Mutating an antibody against an Mrr domain protein

The target is a type IV restriction endonuclease Mrr domain-containing protein from Microbacteriaceae: MNADTIVHTLDTAQLTYVTEDDLQAEILTALAEAGVEARREVRLSDDRSRIDLMAGRVGIEVKTDGGWADVIRQLTRYANCAEIDELVLVTTRTRHHHLPAVLGGKPVHLVSLIGGAL

The starting design is an antibody Fv, with each chain numbered sequentially: VH: QVQLVQSGAEVRKPGASVTVSCKTSGYTFILSELVWVRQAPGQGLEWMGVIDANDGETYFAQKFKGRVTLTRDTSTSTVFMELSSLRSDDTAIYYCARLYRRDPSSSDGTLEDFWGQGTLVTVSS VL: DIVMTQSPLSLPVTPGEAASISCRSSQSYLDPDDFMIIDWYLQKPGQSPQLLIYLTSYRLTGVPHRFSGSGSGTEFTLKISRVEAEDVGVYYCMQMDETYTFGQGTKVEIK

Modelled complex:
Amino acid sequence: MNADTIVHTLDTAQLTYVTEDDLQAEILTALAEAGVEARREVRLSDDRSRIDLMAGRVGIEVKTDGGWADVIRQLTRYANCAEIDELVLVTTRTRHHHLPAVLGGKPVHLVSLIGGAL
Amino acid sequence: QVQLVQSGAEVRKPGASVTVSCKTSGYTFILSELVWVRQAPGQGLEWMGVIDANDGETYFAQKFKGRVTLTRDTSTSTVFMELSSLRSDDTAIYYCARLYRRDPSSSDGTLEDFWGQGTLVTVSS
Amino acid sequence: DIVMTQSPLSLPVTPGEAASISCRSSQSYLDPDDFMIIDWYLQKPGQSPQLLIYLTSYRLTGVPHRFSGSGSGTEFTLKISRVEAEDVGVYYCMQMDETYTFGQGTKVEIK
């Protein structure tokens, strides 16, 4: 399982939501329809982090709010976990577009739902 | 190609206000934040604030709160920086910038900074 | 706001020598899992600033490998292993959180 399939699936999905939890559920459904099995609210090996979804070794975090710096710190903690090979950030906020392509030596992918609303 | 083109040099007296514009092109305006940075003659860079082009949300350095206003016009892809109650130590080159940003439509995730050409504001009695 | 202090403020170097620039924060985070987000910029004479290093140690694509960044806590360092003439300019660290703060700058010159 690689992140390119996940990003493509989510970029082409018509995701609808009221809450961040709704968005996570929509993502899980879209992945399942594309044959990608994912789990929600996964506890990571650092015994303190919980990532919104995992598909194989790809971690997926969903943000509808929150400061840019806190998102970077959170994703960096996730990237340092051995079970994570790649990360995907799904965001509804322009501020999160200020996102490096690599954190903790691991690829970080962006799915922006703002751009998807075209 | 991304471009940030700023308005021309300004001269003002102490106590006045000035507005510097920053017109953007070559990318989708609402997908980025724009920062403002100034540099007094012979001095270092000083971050002033940031505006989210999508919703207009702003954050400012404490030094400038109450004197700086950032606005944007999405129909012209332009950001405006107004500095009020000008003092002689506000003489500086003012830059707008789009700091490193992934293009959401790009598959390679390349990071790029883009800076305007700078606008000299001179405040003298 | 956080204050970032650079040293030295002026750094004359001979071409081919190593250079080292430090940047110190006025405060640290209380949570041990938080960290300071530091970027390094170069402003060459007559130019706008350009990003070299992001998140302490990651080189931007196209930046020569002679540039390296390191640090943690409140202390951060930019190193240039072999200074070249094109490296002349003023180097700034910048911390980023809700608001951003530049250091005072370090002017690197060929001597």
């Amino acid at each position: 399982m690689n992140a390119d399939t996940i990003v493509h699936t989510l970029d082409t999905a018509q995701l609808t939501y009221v809450t961040e939890d709704d968005l996570q559920a929509e993502i899980l459904t879209a992945l399942a329809e594309a044959g990608v099995e994912a789990r929600r609210e996964v506890r990571l090996s650092d015994d303190r982090s919980r990532i919104d979804l995992m598909a194989g070794r790809v971690g997926i975090e969903v943000k509808t709010d929150g400061g840019w710096a806190d998102v970077i710190r959170q994703l960096t903690r996730y990237a340092n976990c051995a079970e994570i090979d790649e990360l995907v950030l799904v965001t509804t906020r322009t501020r999160h577009h200020h996102l490096p392509a690599v954190l903790g030596g691991k690829p970080v992918h962006l799915v922006s739902l703002i751009g998807g609303a075209l | 190609q991304v471009q940030l083109v700023q308005s021309g040099a300004e001269v003002r007296k102490p106590g006045a206000s000035v507005t510097v514009s920053c017109k953007t092109s070559g990318y989708t305006f609402i997908l980025s934040e724009l920062v403002w940075v100034r540099q007094a003659p012979g001095q270092g860079l000083e971050w002033m604030g940031v505006i989210d082009a999508n919703d207009g949300e702003t954050y400012f350095a404490q030094k400038f709160k109450g004197r700086v206003t950032l606005t944007r016009d999405t129909s012209t892809s332009t950001v405006f920086m107004e500095l009020s109650s000008l003092r002689s130590d506000d003489t500086a080159i003012y830059y707008c910038a789009r700091l490193y940003r992934r293009d959401p439509s790009s598959s390679d995730g390349t990071l790029e900074d883009f800076w305007g050409q700078g606008t000299l504001v001179t405040v003298s009695s | 706001d956080i204050v970032m202090t650079q040293s030295p403020l002026s750094l004359p170097v001979t071409p081919g020598e190593a250079a080292s620039i430090s940047c110190r924060s006025s405060q640290s985070y209380l949570d041990p899992d938080d960290f300071m987000i530091i970027d390094w910029y170069l402003q060459k004479p007559g130019q706008s600033p350009q990003l070299l290093i992001y998140l302490t140690s990651y080189r931007l694509t196209g930046v020569p490998h002679r540039f390296s960044g390191s640090g943690s806590g409140t202390e951060f360092t930019l190193k240039i292993s072999r200074v070249e003439a094109e490296d002349v300019g003023v180097y700034y660290c910048m911390q980023m959180d809700e608001t951003y703060t530049f250091g005072q700058g370090t002017k690197v010159e060929i001597k």

Every structure and binding outcome here is predicted by computer, and none is measured.

The heavy chain covers the target from Arg93 to Ala101 and reaches the strand at Val108 to Leu110. Heavy Asp55 and Glu57 form salt bridges with target arginines, while CDR-H1 and CDR-H3 supply hydrogen bonds. The light chain meets the target helix bearing Trp68 and Arg73. Each mutant is compared with the parent, the best design so far, and its mutations carry forward only if it improves on that parent.

1. Heavy aspartate 52 to asparagine is paired with light aspartate 97 to leucine. The first aspartate rests against target Thr94, and the second forms a salt bridge with target Arg73. The mutant is a far poorer predicted binder. It cannot be placed reliably on the target, so contacts offer no explanation.

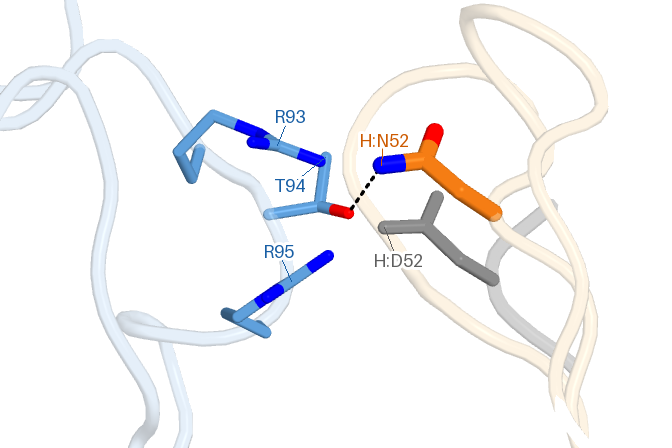
Heavy aspartate 52 to asparagine near target Arg93, Thr94 and Arg95, with the old side chain gray, the new one orange and target residues blue. The close-ups each come from a single predicted structure, whose polar contacts are dashed; only those that persist from model to model count as bonds in the text.

2. Heavy arginine 102 to valine accompanies light aspartate 97 to serine, at Arg73's salt-bridge partner. The arginine lies against target Leu99, Ala101, His109 and Leu110 and hydrogen-bonds to the His97 and Val108 backbones. By the score, this mutant is inferior. Valine keeps only target Leu99, and serine loses the salt bridge. A short nonpolar side chain probably serves the target's exposed backbone poorly, though neither mutation is tested alone.

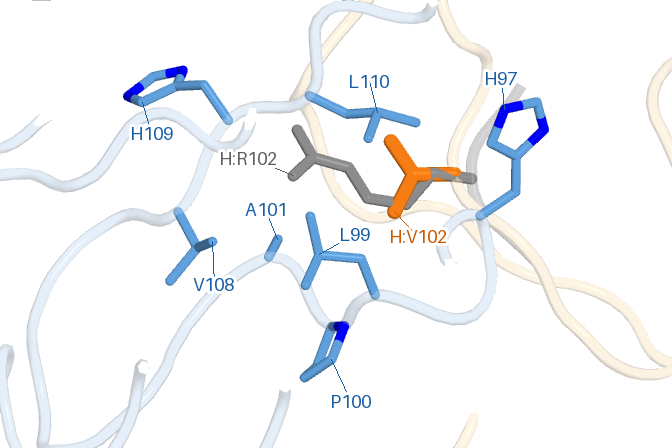
Heavy arginine 102 to valine near target His97, Leu99 and Val108.

3. The mutations are heavy leucine 111 to tyrosine, light aspartate 33 to serine and light aspartate 97 to glutamine. The leucine touches target Pro100, and the aspartates pair with target Arg48 and Arg73, respectively. A poorer predicted binder results. Tyrosine stays on Pro100 and glutamine hydrogen-bonds to Arg73, but both salt bridges vanish, which may weaken attraction to this basic patch.

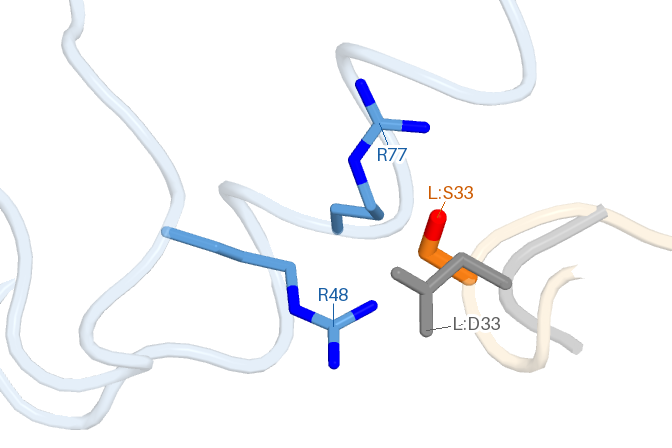
Light aspartate 33 to serine beside target Arg48 and Arg77.

4. Light isoleucine 37 to valine and light leucine 55 to valine shorten two hydrophobic side chains. The first touches target Trp68, Ala69 and Ile72, the second target Pro100. The mutant is level with the parent by the score. Light Val37 retains Trp68 and light Val55 only grazes the target, suggesting that some of this packing is dispensable.

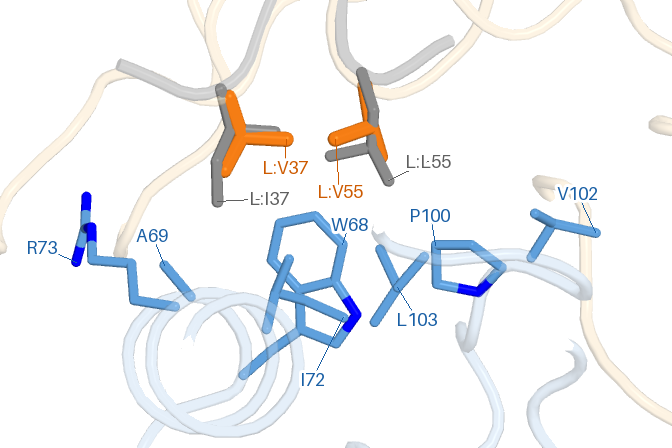
Light isoleucine 37 and leucine 55 to valine near target Trp68, Ile72 and Pro100.

5. Heavy aspartate 52 to asparagine joins light aspartate 34 to tyrosine and light tyrosine 54 to tryptophan. The old residues touch target Thr94, Arg73 and Pro100, respectively. This combination is inferior by the score. Tryptophan adds target His98 and Leu99, and asparagine hydrogen-bonds to Thr94, but heavy Ile30 and light Tyr29 lose their hydrogen bonds. Those losses may outweigh the added contact.

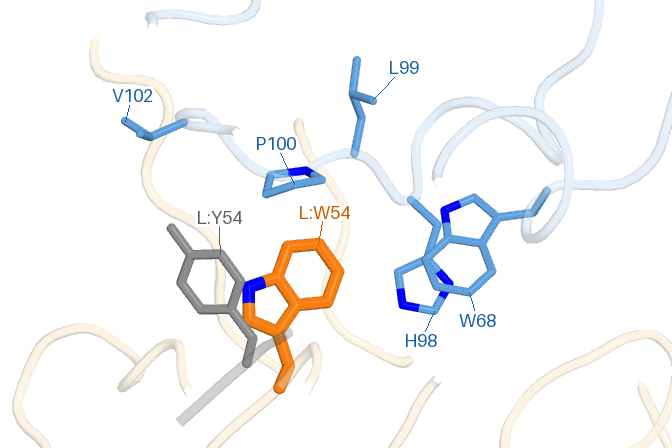
Light tyrosine 54 to tryptophan beside target His98, Leu99 and Pro100.

6. Heavy tyrosine 100 to valine comes with light aspartate 97 to glycine. The tyrosine lies against target His98 and Pro100, and the aspartate pairs with target Arg73. Predicted binding is poorer. Valine keeps the backbone hydrogen bond to His98 but misses Pro100, while glycine cannot form a salt bridge. Either loss could contribute.

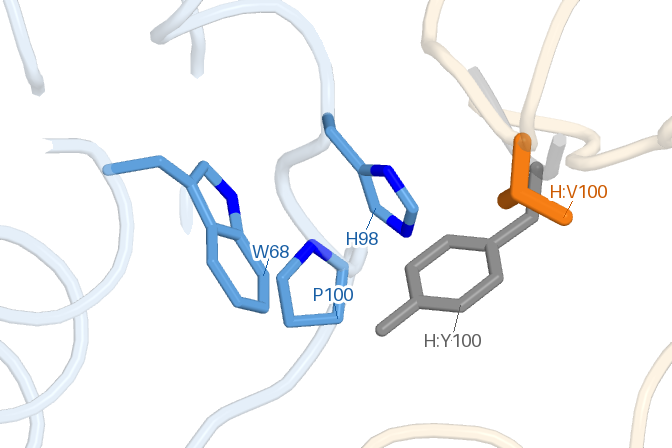
Heavy tyrosine 100 to valine near target Trp68, His98 and Pro100.

7. Heavy isoleucine 30 to threonine and heavy serine 32 to phenylalanine both sit by target Thr94, which hydrogen-bonds to the isoleucine's backbone and brushes the serine. By the score, little changes. Both new residues only skim Thr94, but fresh hydrogen bonds from heavy Tyr100 and Arg101 to target His98 may compensate.

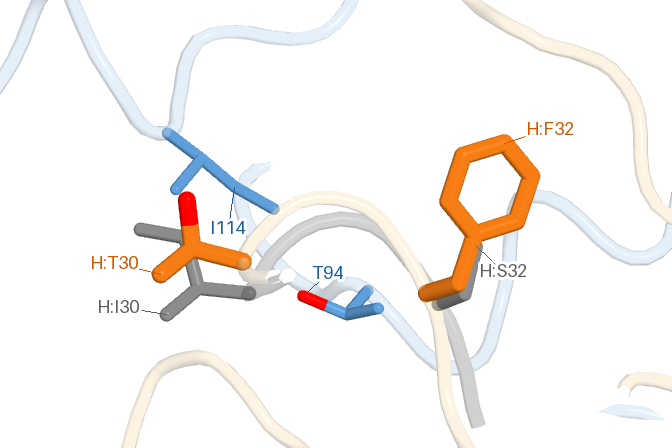
Heavy isoleucine 30 to threonine and serine 32 to phenylalanine near target Thr94 and Ile114.

8. Heavy glutamate 57 to arginine is combined with light aspartate 97 to proline. The glutamate bridges target Arg93 and Arg95, and the aspartate target Arg73. The mutant is far inferior by the score. Proline settles against target Trp68 and Ala69, while heavy Arg57 faces positive charges. Repulsion is a likely cause, although proline may also distort its loop.

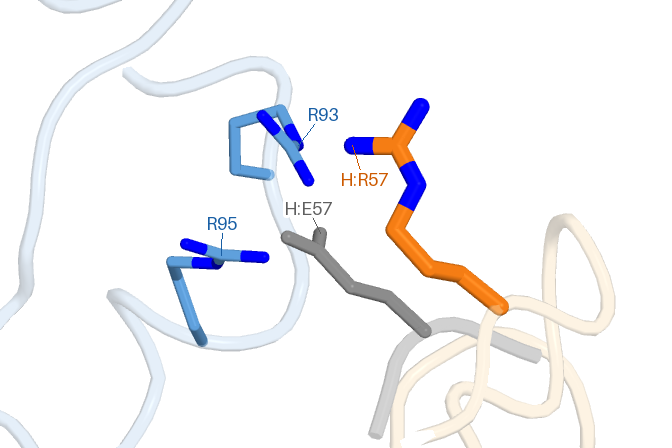
Heavy glutamate 57 to arginine beside target Arg93 and Arg95.

9. Heavy alanine 53 to proline accompanies heavy leucine 99 to phenylalanine. The alanine has no lasting target contact, and the leucine just reaches target His98. The mutant is a better predicted binder and becomes the parent. Both new residues touch the target only faintly, so their contacts do not explain the gain. They may steady their loops, and heavy Ile30 now reaches target Ile114.

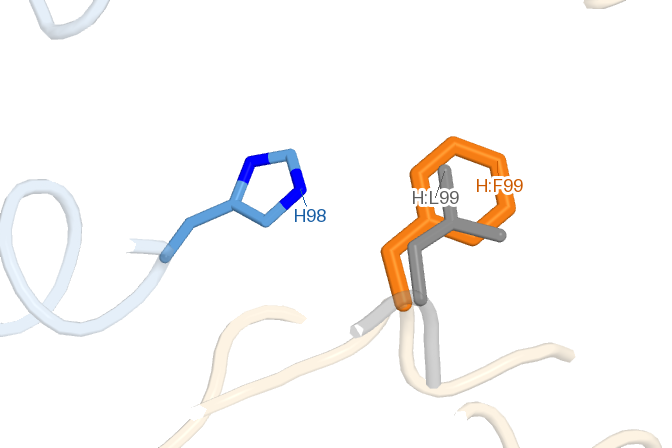
Heavy leucine 99 to phenylalanine near target His98.

10. Heavy leucine 31 to tyrosine is paired with heavy asparagine 54 to aspartate. The leucine sits against target His97 and Ile114, and the asparagine grazes target Thr94 and Ile114. Predicted binding stays about the same. Both replacements repeat the old contacts, including the backbone hydrogen bond from heavy position 31 to His97, which probably explains the tie.

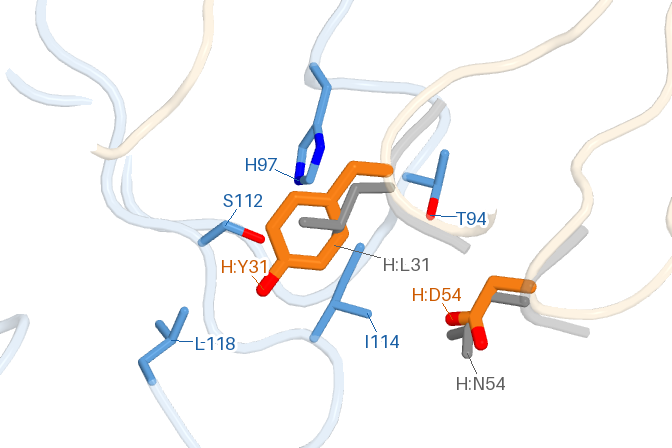
Heavy leucine 31 to tyrosine and asparagine 54 to aspartate near target Thr94, His97 and Ile114.

11. Heavy glutamate 33 to aspartate comes with heavy arginine 102 to asparagine. In this parent the glutamate touches target Arg95, while the arginine meets target Ala101, His109 and the Val108 backbone. The score shows no clear difference. Aspartate hardly reaches Arg95, but the asparagine residue hydrogen-bonds to the target backbone at His97, Leu99, Pro100 and Val108. Hydrogen bonding therefore seems more important here than positive charge.

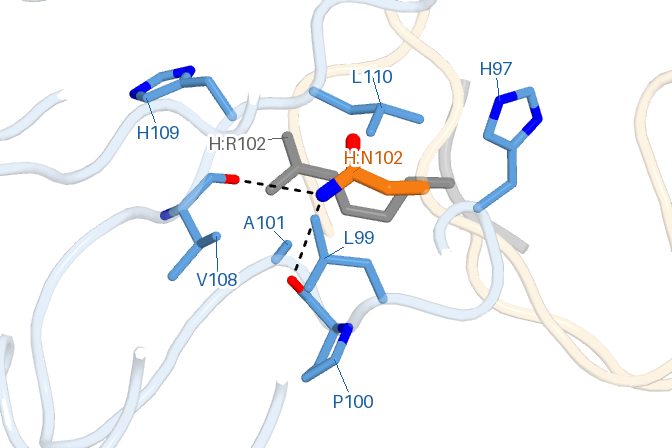
Heavy arginine 102 to asparagine near target His97, Leu99, Pro100 and Val108.

12. Heavy leucine 31 to tyrosine and asparagine 54 to aspartate return, now with heavy arginine 101 to tyrosine. Like the leucine, this arginine rests on target His97. The mutant is superior by the score, and all three mutations carry forward. Heavy Tyr101 stays on His97, and heavy Arg102 gains contact with target Leu110 and the Pro100 backbone. Because the other two mutations made little difference in mutant 10, Tyr101 appears decisive in this setting, perhaps because an aromatic ring suits the histidine.

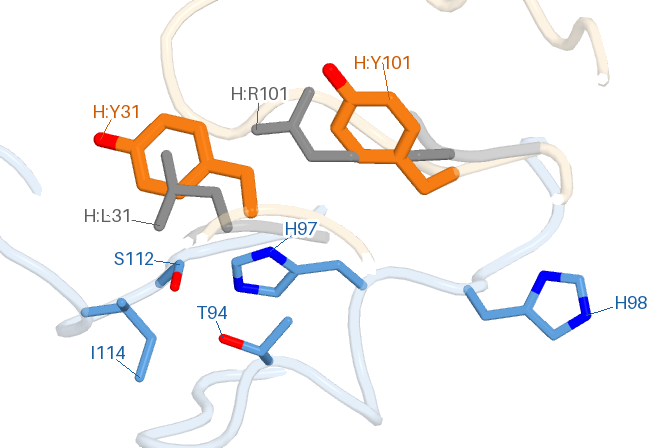
Heavy leucine 31 and arginine 101 to tyrosine near target His97, His98 and Ile114.

13. Heavy serine 32 to aspartate joins light tyrosine 29 to serine. The serine being replaced brushes target Thr94, and the tyrosine both lies against and hydrogen-bonds to target Arg73. This is a poorer predicted binder. Light Ser29 loses steady contact, heavy Asp32 adds little, and CDR-H3 gives up backbone hydrogen bonds to target His97 and His98. Losses on either chain could be responsible.

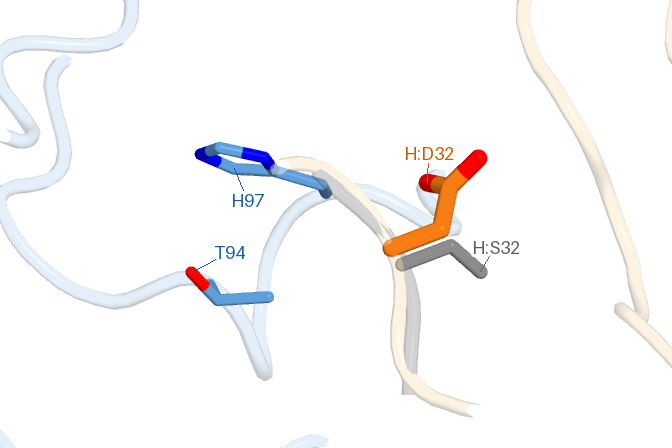
Heavy serine 32 to aspartate beside target Thr94 and His97.

14. Heavy isoleucine 30 to arginine accompanies light aspartate 97 to threonine. The isoleucine contacts target Thr94 and Ile114, while the aspartate pairs with target Arg73 but also lies near target Asp70. Mutant and parent are comparable by the score. Arginine preserves the isoleucine's contacts, and threonine gives up both the salt bridge and the like-charge encounter. The bridge thus appears dispensable here, a caution against blaming earlier losses on light position 97 alone.

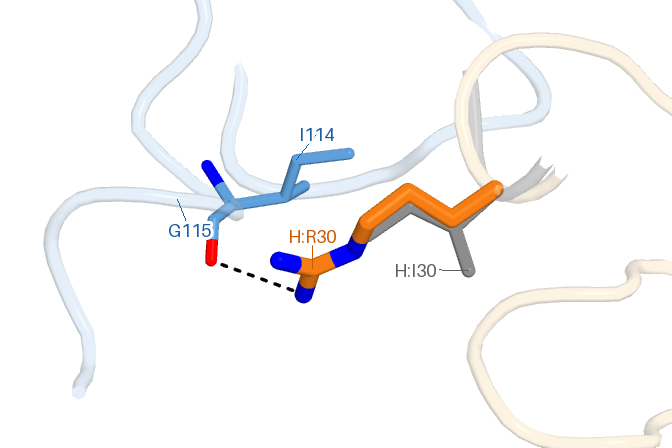
Heavy isoleucine 30 to arginine near target Ile114 and Gly115.

15. Heavy tyrosine 31 to leucine is combined with light phenylalanine 35 to leucine and light leucine 55 to glutamine. On the target, the tyrosine touches His97 and Ile114, the phenylalanine Arg73 and Thr76, and the old leucine Pro100. By the score, the mutant is inferior. Glutamine keeps Pro100, but heavy Leu31 misses Ile114 and light Leu35 loses Arg73, so removing either ring may be costly.

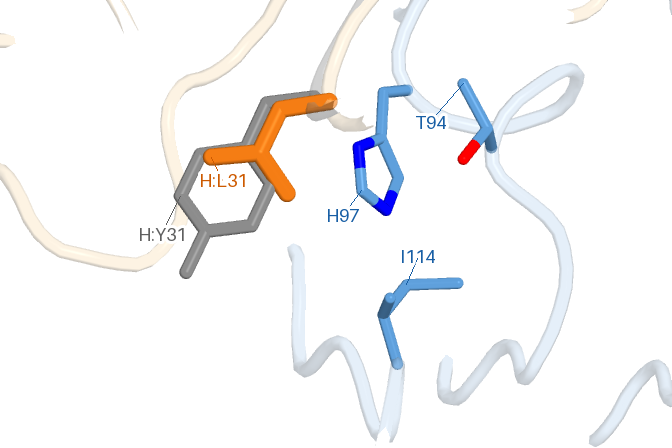
Heavy tyrosine 31 to leucine near target Thr94, His97 and Ile114.

The best design is mutant 12, a far better predicted binder than the start, carrying heavy Tyr31, Pro53, Asp54, Phe99 and Tyr101: VH: QVQLVQSGAEVRKPGASVTVSCKTSGYTFIYSELVWVRQAPGQGLEWMGVIDPDDGETYFAQKFKGRVTLTRDTSTSTVFMELSSLRSDDTAIYYCARFYYRDPSSSDGTLEDFWGQGTLVTVSS VL: DIVMTQSPLSLPVTPGEAASISCRSSQSYLDPDDFMIIDWYLQKPGQSPQLLIYLTSYRLTGVPHRFSGSGSGTEFTLKISRVEAEDVGVYYCMQMDETYTFGQGTKVEIK

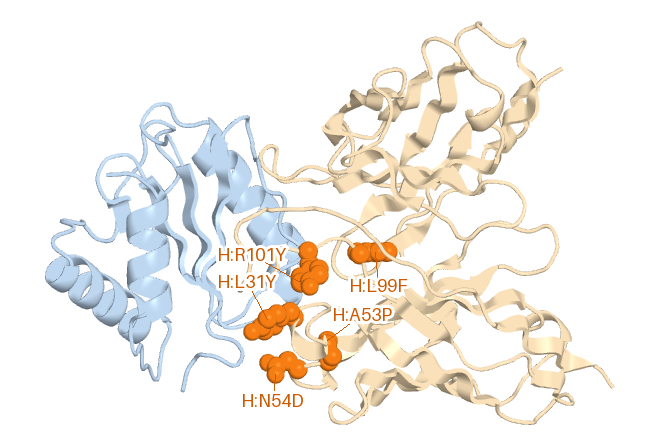
The final complex, with the target pale blue, the binder pale orange and side chains that differ from the start as orange spheres.

Against this target, the predictions favor acidic residues at heavy 55 and 57, facing target Arg93 and Arg95, and aromatic residues at heavy 100 and 101, around target His97, His98 and Pro100. Heavy 102 appears to need a polar side chain, such as arginine or asparagine, that can hydrogen-bond to the target backbone. Heavy Pro53 and Phe99 are favored as a pair despite scant contact. On the light chain, the predictions support keeping Tyr29 and Phe35 against target Arg73 and Asp33 beside target Arg48, though this evidence comes from combined mutations. They tolerate valine at light 37 and 55 and threonine at light 97. They argue against a positive charge at heavy 57, valine at heavy 100 or 102, and stripping the rings from around target Arg73.